# A Nanobody Against Ribosomal Protein L27: Side Chains at the Interface

## The starting complex

The target was the 60S ribosomal protein L27, a eukaryotic protein of the large ribosomal subunit. The binder was a nanobody, a single antibody domain that contacts its target mainly through three loops, CDR1, CDR2 and CDR3. Every structure and every binding result below was predicted by a computer model; none was measured in an assay. Residues are numbered sequentially along each chain.

Target sequence: MGKFMKPGKVVLVLAGRYSGRKAVIVKNIDDGTSDRPYSHALVAGIDCYPRKVTAAMGKKKIAKRSKIKSFVKVYNYNHLMPTRYSVDIPLDKTVVNKDVFRDPALKRKARREAKVKFEERYKTGKNKWFFQKLRF

Starting binder sequence: QVQLQESGGGLVQPGGSLRLSCAASGSLAGIDILGWYRQDPGKGRELVALINSEGITGYAGSVKGRFTISRDNAKNTVYLEMSSLKPEDTAVYYCNAIYFPSTTGGEEFWGQGTQVTVSS

Computed backbone of the complex, before any changes:
């Protein structure tokens, strides 16, 4: 299982509030920790997906529809389905890490970092599947 | 294009077993995620089970230990083995396939559904 949960791997969330959402592995912890004695991972994912845009839309409408709402969360491996797909979105790991959950302000910064980097990548047109909402 | 057709639904007593089948019109070898979802009237579709191209499976907590997803690429068929069925498992069950094309966005394909009813 650990070889499928490497940083950059795209996963589907199977449980909880974000069930059905896509996320990327930020940090895998195959052997667990004392406070989480099971395989788990920090992920950054998409809560609210961007809306489709066309070349015919005005600049203002394109900007509004390109917004992404992100989340950061720690999951047991049992709550993640790894895909064969990886993304190389450069999240700053000094901002997005497990320590952010101790402090609501740090967690907000982590979500903001993910949002900014996801929006930048979306605007390039790369990794289109990652930014598509699944219909379940 | 992959077309999916479910079968094997029906009426069963609590504690009983059923095997659902999902036949695909094309090869399953290129499909990245296969799954089963279910839907009660008036609710959205709920994840039941997934299997990826490497054979890794995932289950909703409500069915873990009772349901098993599997695939047979030679028969282009996905199965859901259901045991220890409960009245709350009553739903229309849908087969789903997700394909990650390298040059376009991903595609989802859905079956038409098969009714499973668990009643005493």
């Amino acid at each position: 299982m650990g070889k499928f949960m490497k940083p950059g791997k795209v996963v589907l969330v199977l449980a909880g509030r974000y069930s059905g959402r896509k996320a990327v592995i930020v940090k895998n912890i195959d052997d667990g920790t004392s406070d989480r004695p099971y395989s788990h991972a920090l992920v950054a994912g998409i809560d609210c997906y961007p809306r489709k845009v066309t070349a015919a839309m005005g600049k203002k409408k394109i900007a509004k529809r390109s917004k992404i709402k992100s989340f950061v969360k720690v999951y047991n491996y049992n709550h993640l389905m790894p895909t064969r797909y990886s993304v190389d979105i450069p999240l700053d790991k000094t901002v997005v890490n497990k320590d952010v959950f101790r402090d609501p302000a740090l967690k907000r910064k982590a979500r903001r970092e993910a949002k900014v980097k996801f929006e930048e990548r979306y605007k390039t047109g790369k990794n289109k599947w990652f930014f598509q909402k699944l219909r379940f | 294009q992959v077309q999916l057709q479910e079968s094997g639904g029906g009426l069963v007593q609590p504690g009983g077993s059923l095997r659902l089948s999902c036949a695909a019109s094309g090869s399953l070898a290129g499909i990245d995620i296969l799954g089963w979802y279910r839907q009660d009237p008036g609710k959205g579709r709920e994840l039941v089970a997934l299997i990826n191209s490497e054979g890794i499976t995932g289950y909703a907590g409500s069915v873990k230990g009772r349901f098993t997803i599997s695939r047979d690429n030679a028969k282009n068929t996905v199965y859901l083995e259901m045991s220890s069925l409960k009245p709350e498992d009553t739903a229309v069950y849908y087969c789903n396939a997700i394909y990650f094309p390298s040059t376009t966005g991903g595609e989802e394909f859905w079956g038409q559904g098969t009714q499973v009813t668990v009643s005493s």

In the modelled starting complex, the nanobody sat on a largely greasy surface with charged residues around it. From CDR1, binder D32 formed a salt bridge with target R84, and I33 rested on L12 and M81. From CDR2, L50 covered L14 and M81, N52 touched M81 and hydrogen-bonded to the backbone of P82, and I56 lay against M1, F4, M81 and P82. From CDR3, I98 and F100 met W129, with F100 also reaching T83 and Y85, while E108 contacted L134 and R135. Framework residues Y37 and W110 both lay against F136.

Each round below changed one or more binder residues in the current lead, the best design up to that point.

## CDR2 over M81 and P82

The first round combined L50N and G58D. L50 covered target L14 and M81, and G58 made only slight contact with the same two residues. The L50N and G58D substitutions together were predicted to reduce affinity for the target, by a large margin, so the starting design remained the current lead. The model gave no reliable placement for the variant, so no new contacts could be read. A likely reason is that both changes put polar or charged groups against a greasy patch, though the round did not separate them.

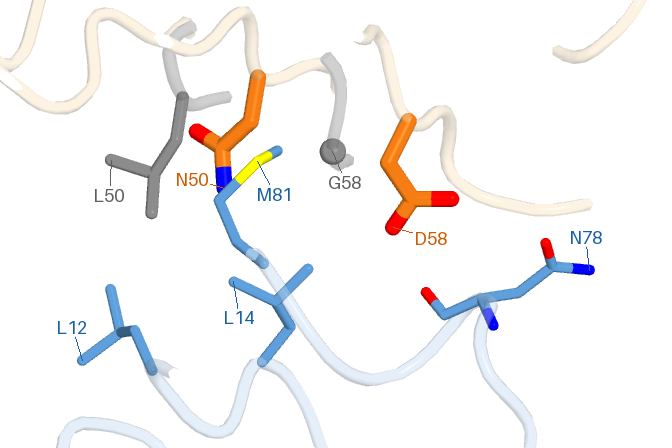
Close-up of L50N and G58D, with the old side chains in gray, the new ones in orange and target residues L12, L14, N78 and M81 in blue. In every panel, a dashed line is a polar contact in that particular model; the discussion ignores those that don't recur across predictions.

The next round made N52I and T57M. N52 touched M81 and its side chain hydrogen-bonded to the backbone of P82; T57 grazed M81. In silico, the affinity of the N52I and T57M variant declined far below that of the current lead, which was kept. Again the complex could not be placed with confidence. Isoleucine cannot form the hydrogen bond that asparagine made, which may have contributed, but T57M changed at the same time.

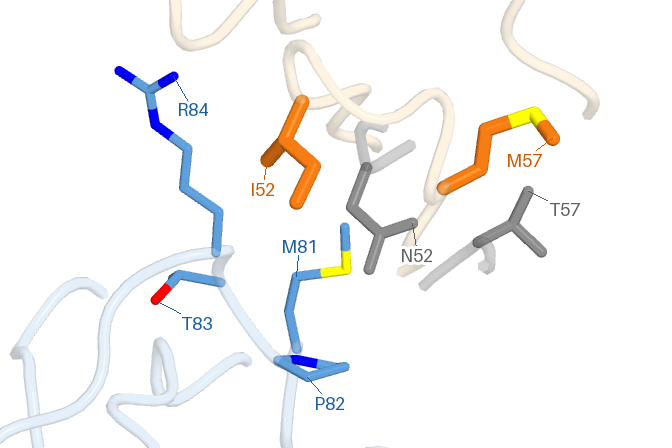
Close-up of N52I and T57M, with target residues M81, P82, T83 and R84.

## CDR1 and the tip of CDR3

This round paired L34M in CDR1 with G105E in CDR3. L34 had no steady contact with the target, and G105 lightly touched K128, W129 and Q132. For the L34M and G105E variant, the predicted strength of binding grew, and both changes were carried forward. The binder settled in a shifted pose. E105 now brushed Y85, Y37 moved onto L134, Q39 onto F136, and R45 hydrogen-bonded to the backbone of R135. In exchange, N52 lost its bond to P82, I98 its contact with L134, and G106 its backbone hydrogen bond to Q132. The gain may have come from the new framework contacts more than from the changed residues themselves, which touched little.

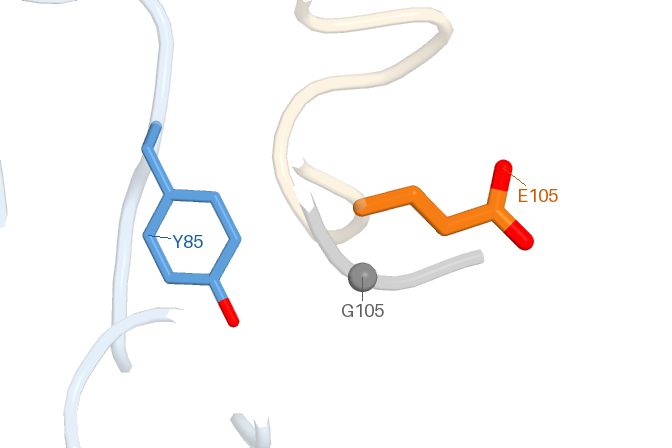
Close-up of G105E, with the old binder laid onto the new pose and target residue Y85 drawn.

## Acidic and greasy side chains at the rim

Three changes came next: E54D, I56L and E108D. In the shifted pose, E54 lay against F4, I56 against M1 and M81, and E108 against W129, with a hydrogen bond to W129 and a salt bridge with K22. With E54D, I56L and E108D in place, the binder appeared to outbind the current lead in the model, and all three changes were kept. D54 then only skimmed F4, L56 covered M1 and P82, and D108 kept its hydrogen bond to W129 without the salt bridge. These contacts do not explain the gain, since as many were lost as won.

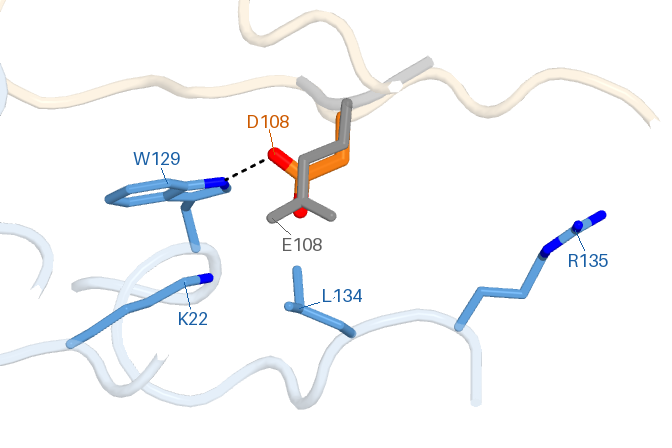
Close-up of E108D, with target residues K22, W129, L134 and R135.

## The CDR2 strand and its neighbours

The following round made I51P and T57R. Both I51 and T57 only grazed M81. The I51P and T57R variant probably bound less strongly, according to the model, and the current lead stood. P51 still grazed M81, but R57 lost steady contact. Nearby, I33 came away from T83, and L50 from both L12 and M81. Proline is rigid and may have disturbed the loop that holds L50 in place, although T57R could have played a part.

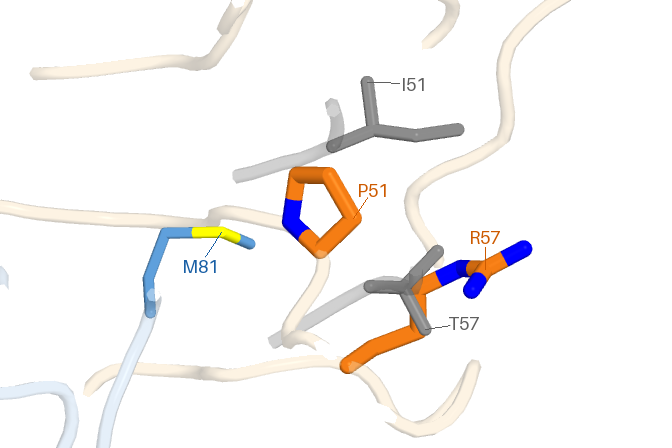
Close-up of I51P and T57R, with target residue M81.

G30R, N52R and T57A were then made together. G30 had no steady target contact, while N52 and T57 each lightly touched M81. Making G30R, N52R and T57A would probably improve binding, the model indicated, and the trio entered the current lead. R52 now lay against M81 and its side chain hydrogen-bonded to the backbone of P82. I33 regained M81, while L50 let go of L14 and L56 of P82. R30 still had no steady contact, and A57 grazed M81 as threonine had. Arginine's long, polar-ended side chain plausibly suited this spot, but the three changes were not tested apart.

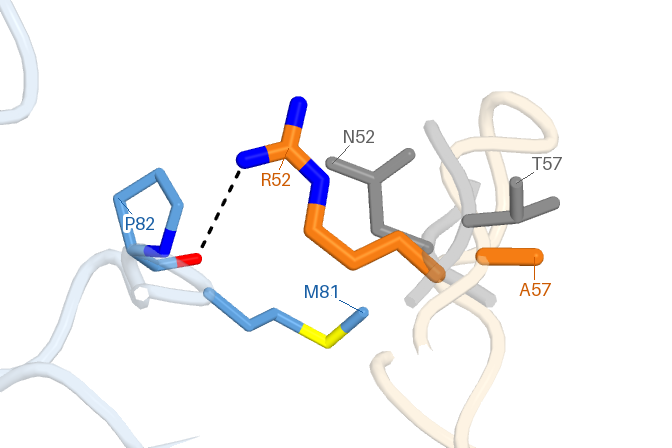
Close-up of N52R and T57A, with target residues M81 and P82.

## The D32, F100 and D108 contacts

This round combined D32P, F100Y and D108E. D32 held its salt bridge with R84. F100 lay against T83, R84, Y85 and W129, and its backbone hydrogen-bonded to R84. D108 contacted W129 and hydrogen-bonded to it. The D32P, F100Y and D108E substitutions were predicted to reduce affinity for the target severely, and the current lead was unchanged. No trustworthy pose emerged. Proline cannot form a salt bridge, so the loss of D32's charge is one plausible cause among three.

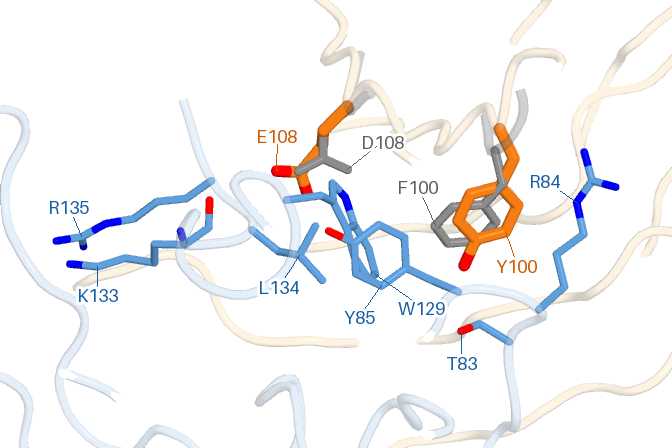
Close-up of F100Y and D108E, with the variant laid onto the earlier design's pose and target residues T83, R84, Y85, W129, K133, L134 and R135.

D32Y, L50N and D108E followed. D32 and D108 made the contacts just described, and L50 covered L12 and M81. In silico, the affinity of the D32Y, L50N and D108E variant fell far below that of the current lead, which was retained. Its placement was again unreliable. Tyrosine lacks aspartate's negative charge and asparagine is a poor match for greasy neighbours, so either may have contributed.

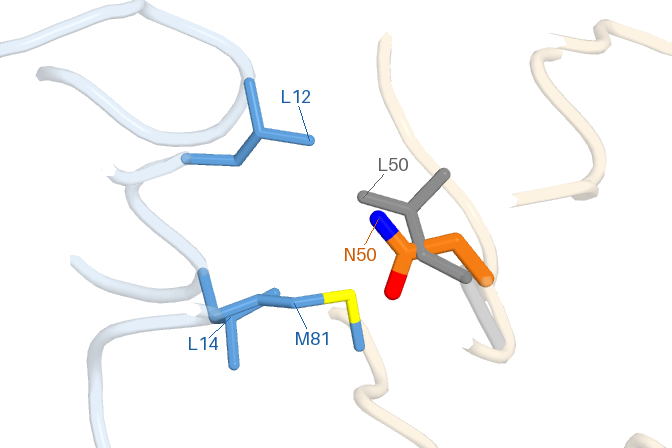
Close-up of L50N, with the variant laid onto the earlier design's pose and target residues L12, L14 and M81.

## CDR2 together with CDR3

The next changes were R52K, L56R and G106D. R52 touched M81 and hydrogen-bonded to the backbone of P82, L56 lightly met M1, M81 and P82, and G106 skimmed Y85 and W129. For the R52K, L56R and G106D variant, the predicted strength of binding shrank sharply, and none of the changes was adopted. The model could not settle on a pose. L56R placed a charge beside greasy residues, a possible cause that this round could not isolate.

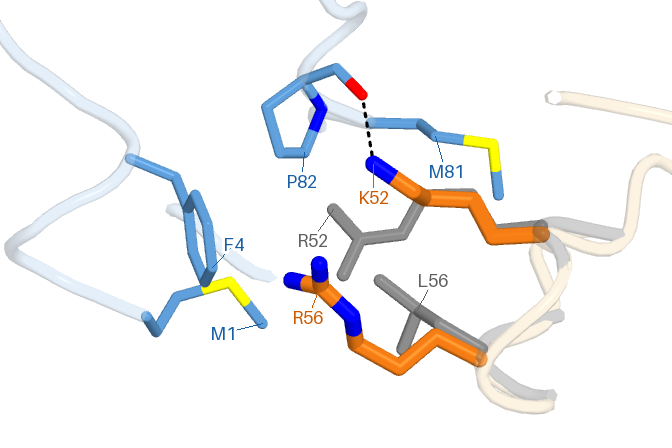
Close-up of R52K and L56R, with target residues M1, F4, M81 and P82.

Y59W, F100Y and D108K were made next. Y59 grazed L14, while F100 and D108 held their contacts around W129. With Y59W, F100Y and D108K in place, the binder appeared to underperform the current lead by a wide margin in the model, and the lead was kept. No dependable complex was found. D108K reversed a charge in a region that includes the target's own K22, so repulsion is a reasonable suspicion.

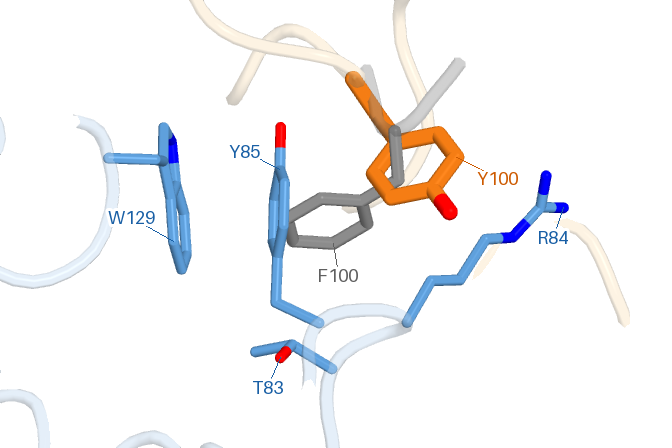
Close-up of F100Y, with target residues T83, R84, Y85 and W129.

## The aromatic contact of CDR3

F100G and E105M were tested together. F100 spanned T83, R84, Y85 and W129, with its backbone hydrogen bond to R84, and E105 grazed Y85. The F100G and E105M variant probably bound much less strongly, by the model's estimate, and the current lead remained. G100 kept only a backbone hydrogen bond, now to Y85, and M105 had no steady contact. D32 moved onto R84, L50 onto L14, and S53 hydrogen-bonded to R84, but I33 lost M81, L47 lost G20, and the backbone bond between T103 and target S86 broke. Removing the aromatic ring, and with it the contact across four target residues, is the likeliest reason.

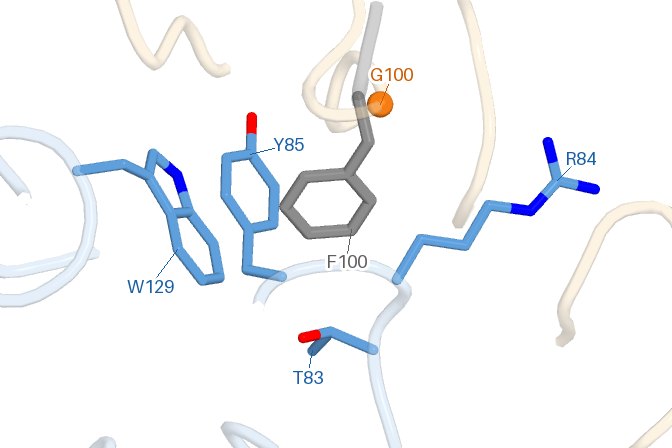
Close-up of F100G, with target residues T83, R84, Y85 and W129.

## D108 and the W129 surface

This round made L56I, E105D and D108W. L56 lightly touched M1, M81 and P82, E105 grazed Y85, and D108 contacted and hydrogen-bonded to W129. Making L56I, E105D and D108W would probably compromise binding badly, the model indicated, and the current lead was kept. I56 still brushed M1 and M81, and D105 still brushed Y85. W108 lay against W129 and L134 but no longer hydrogen-bonded to W129, while R52 gained contact with F4. The loss of aspartate's polar group may matter more than the added greasy surface.

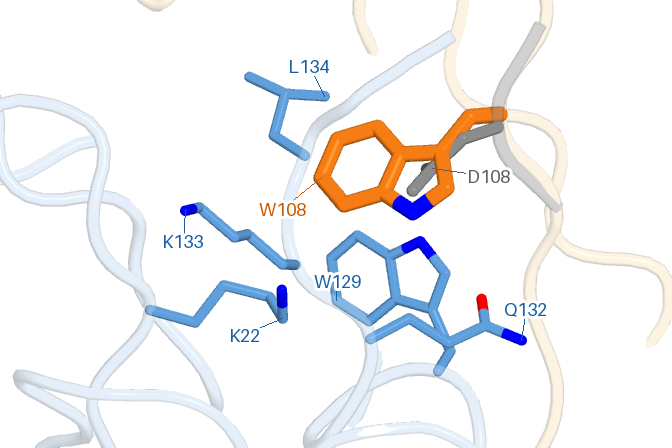
Close-up of D108W, with target residues K22, W129, Q132, K133 and L134.

## M34 and R52

M34L and R52N came next. M34 had no steady target contact, and R52 held M81 and the backbone of P82. The M34L and R52N substitutions were predicted to reduce affinity for the target, and the current lead was unchanged. L34 remained out of contact. N52 still touched M81 but lost the hydrogen bond to P82; L50 gained L14, and I33 lost M81. Asparagine's shorter side chain probably reached less well, though M34L was not ruled out as a contributor.

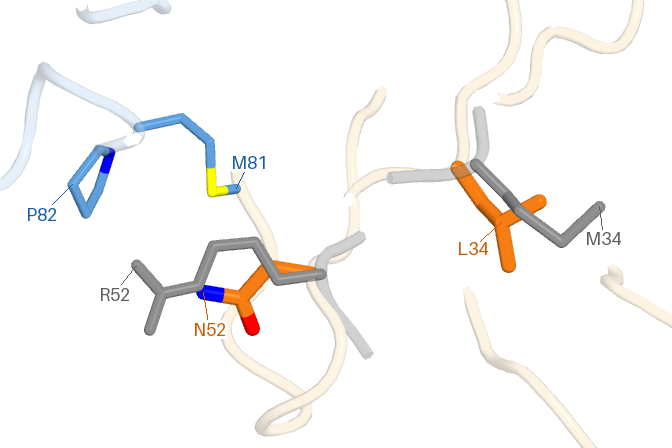
Close-up of R52N and M34L, with target residues M81 and P82.

## CDR3 around R84 and W129

G58W, F100Y and S102Y were then combined. G58 grazed L14 and M81, F100 held its four-residue contact and backbone bond, and S102 skimmed R84. In silico, the affinity of the G58W, F100Y and S102Y variant declined greatly relative to the current lead, which stood. The pose shifted. W58 lay on L14, and Y100 kept T83, R84 and Y85 but lost W129, its side chain now hydrogen-bonding to the backbone of R84. Y102 had no steady contact. D32 moved onto R84, but L47 lost G20, L50 lost L12, and Y94 lost F136. Two bulky additions may have forced the shift; the separate effect of F100Y is unknown.

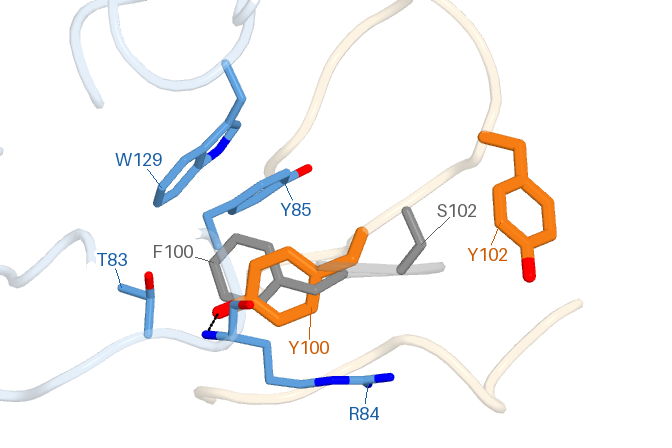
Close-up of F100Y and S102Y, with target residues T83, R84, Y85 and W129.

The next set was R52K, F100M and D108G. R52 touched M81 and bonded to P82, F100 held its broad contact and backbone bond, and D108 both touched and hydrogen-bonded to W129. For the R52K, F100M and D108G variant, the predicted strength of binding shrank markedly, so the lead did not change. K52 reproduced both of arginine's contacts, and M100 still met all four target residues but without the backbone bond to R84. G108 merely grazed W129. Glycine has no side chain with which to replace aspartate's hydrogen bond, which probably contributed.

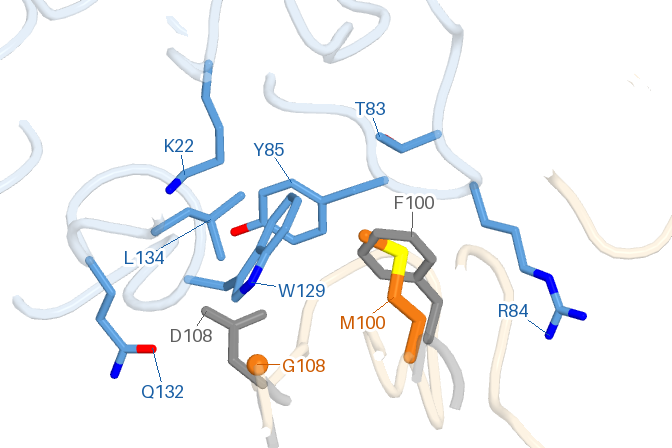
Close-up of F100M and D108G, with target residues K22, T83, R84, Y85, W129, Q132 and L134.

S102H and D108W followed. S102 skimmed R84, and D108 held W129 as before. With S102H and D108W in place, the binder appeared to fall well short of the current lead in the model, and neither change was adopted. H102 had no steady contact. W108 covered K22, W129 and L134 and hydrogen-bonded to Q132. D32 pressed onto R84, but binder R30 came close to that same like-charged residue, and the backbone bond between T103 and S86 was lost. Tryptophan gained contacts of its own, so its bulk may have cost more in the surroundings than it earned.

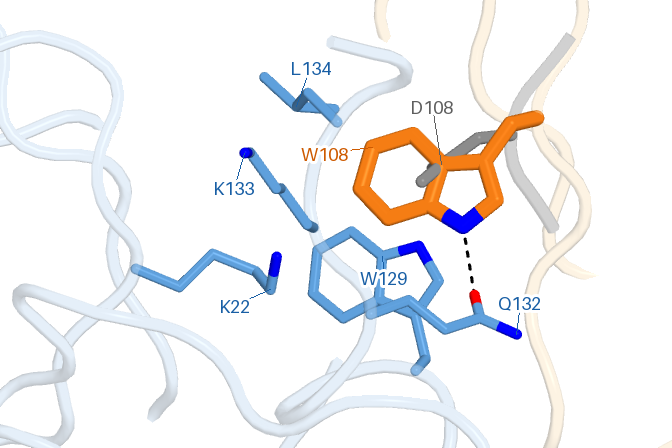
Close-up of D108W, with target residues K22, W129, Q132, K133 and L134.

## D32, L50 and G106

D32Q and G106S were paired in this round. D32 held the salt bridge with R84, and G106 grazed Y85 and W129. The D32Q and G106S variant probably bound far less strongly, by the model's estimate, leaving the current lead in place. No reliable pose was available. Glutamine is polar but uncharged, so it could not keep the salt bridge; G106S may also have contributed.

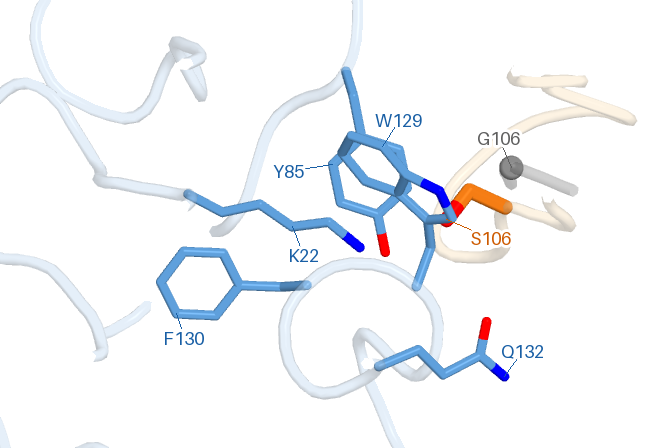
Close-up of G106S, with the variant laid onto the earlier design's pose and target residues K22, Y85, W129, F130 and Q132.

L50W, F100Y and G106M were made together. L50 covered L12 and M81, F100 held its broad contact, and G106 grazed Y85 and W129. Making L50W, F100Y and G106M would probably compromise binding severely, the model indicated, and the lead was kept. The placement was not dependable. All three changes added size, so crowding is a plausible but unproven explanation.

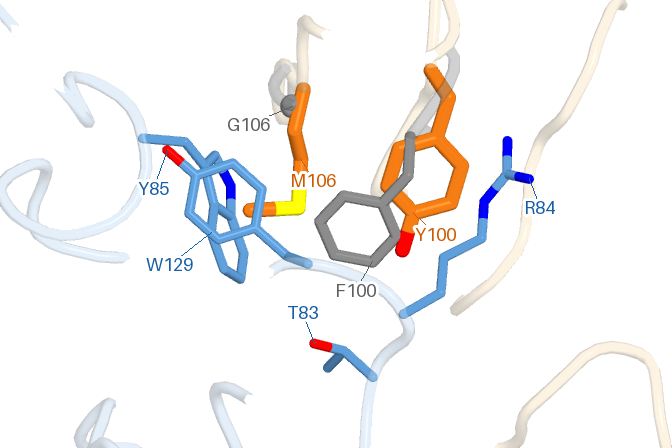
Close-up of F100Y and G106M, with the variant laid onto the earlier design's pose and target residues T83, R84, Y85 and W129.

## The best design

The best design was the one reached with G30R, N52R and T57A, which also carried L34M, E54D, I56L, G105E and E108D. It was predicted to bind far better than the starting design, in a pose the model held with confidence.

Best binder sequence: QVQLQESGGGLVQPGGSLRLSCAASGSLARIDIMGWYRQDPGKGRELVALIRSDGLAGYAGSVKGRFTISRDNAKNTVYLEMSSLKPEDTAVYYCNAIYFPSTTEGEDFWGQGTQVTVSS

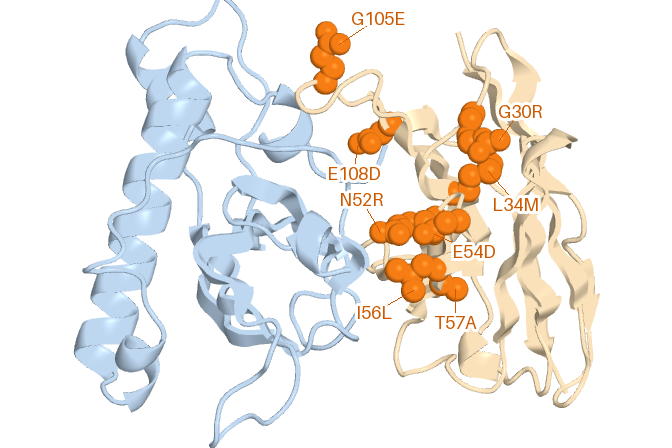
The whole final complex, with the target in pale blue, the binder in pale orange and the side chains that differ from the start as orange spheres.

## What this target wants from a binder

The predictions favor a greasy core with a few well-placed polar contacts. At position 50, leucine suits L12 and M81; asparagine and tryptophan both appeared in sets that lost heavily. At 100, phenylalanine is favored against T83, R84, Y85 and W129. Glycine, methionine and tyrosine all came with large predicted losses, though never alone.

Charge appears to matter at the edges. Aspartate at 32 is favored opposite R84, and proline, tyrosine and glutamine all accompanied large losses. At 108, aspartate is favored beside W129. Glutamate served in earlier leads, but sets that restored it lost, as did those bringing lysine, glycine or tryptophan. At 52, arginine is favored for reaching M81 and the backbone of P82. Lysine could copy those contacts, yet both sets containing it lost.

The predictions advise against charge at 56, where leucine is favored, and against replacing glycine at 106, where aspartate, serine and methionine all came in losing sets. Framework contacts from Y37, R45, L47, Y94 and W110 complete the interface and are worth preserving. Because nearly every round mixed several changes, these preferences are best treated as expectations to test one residue at a time.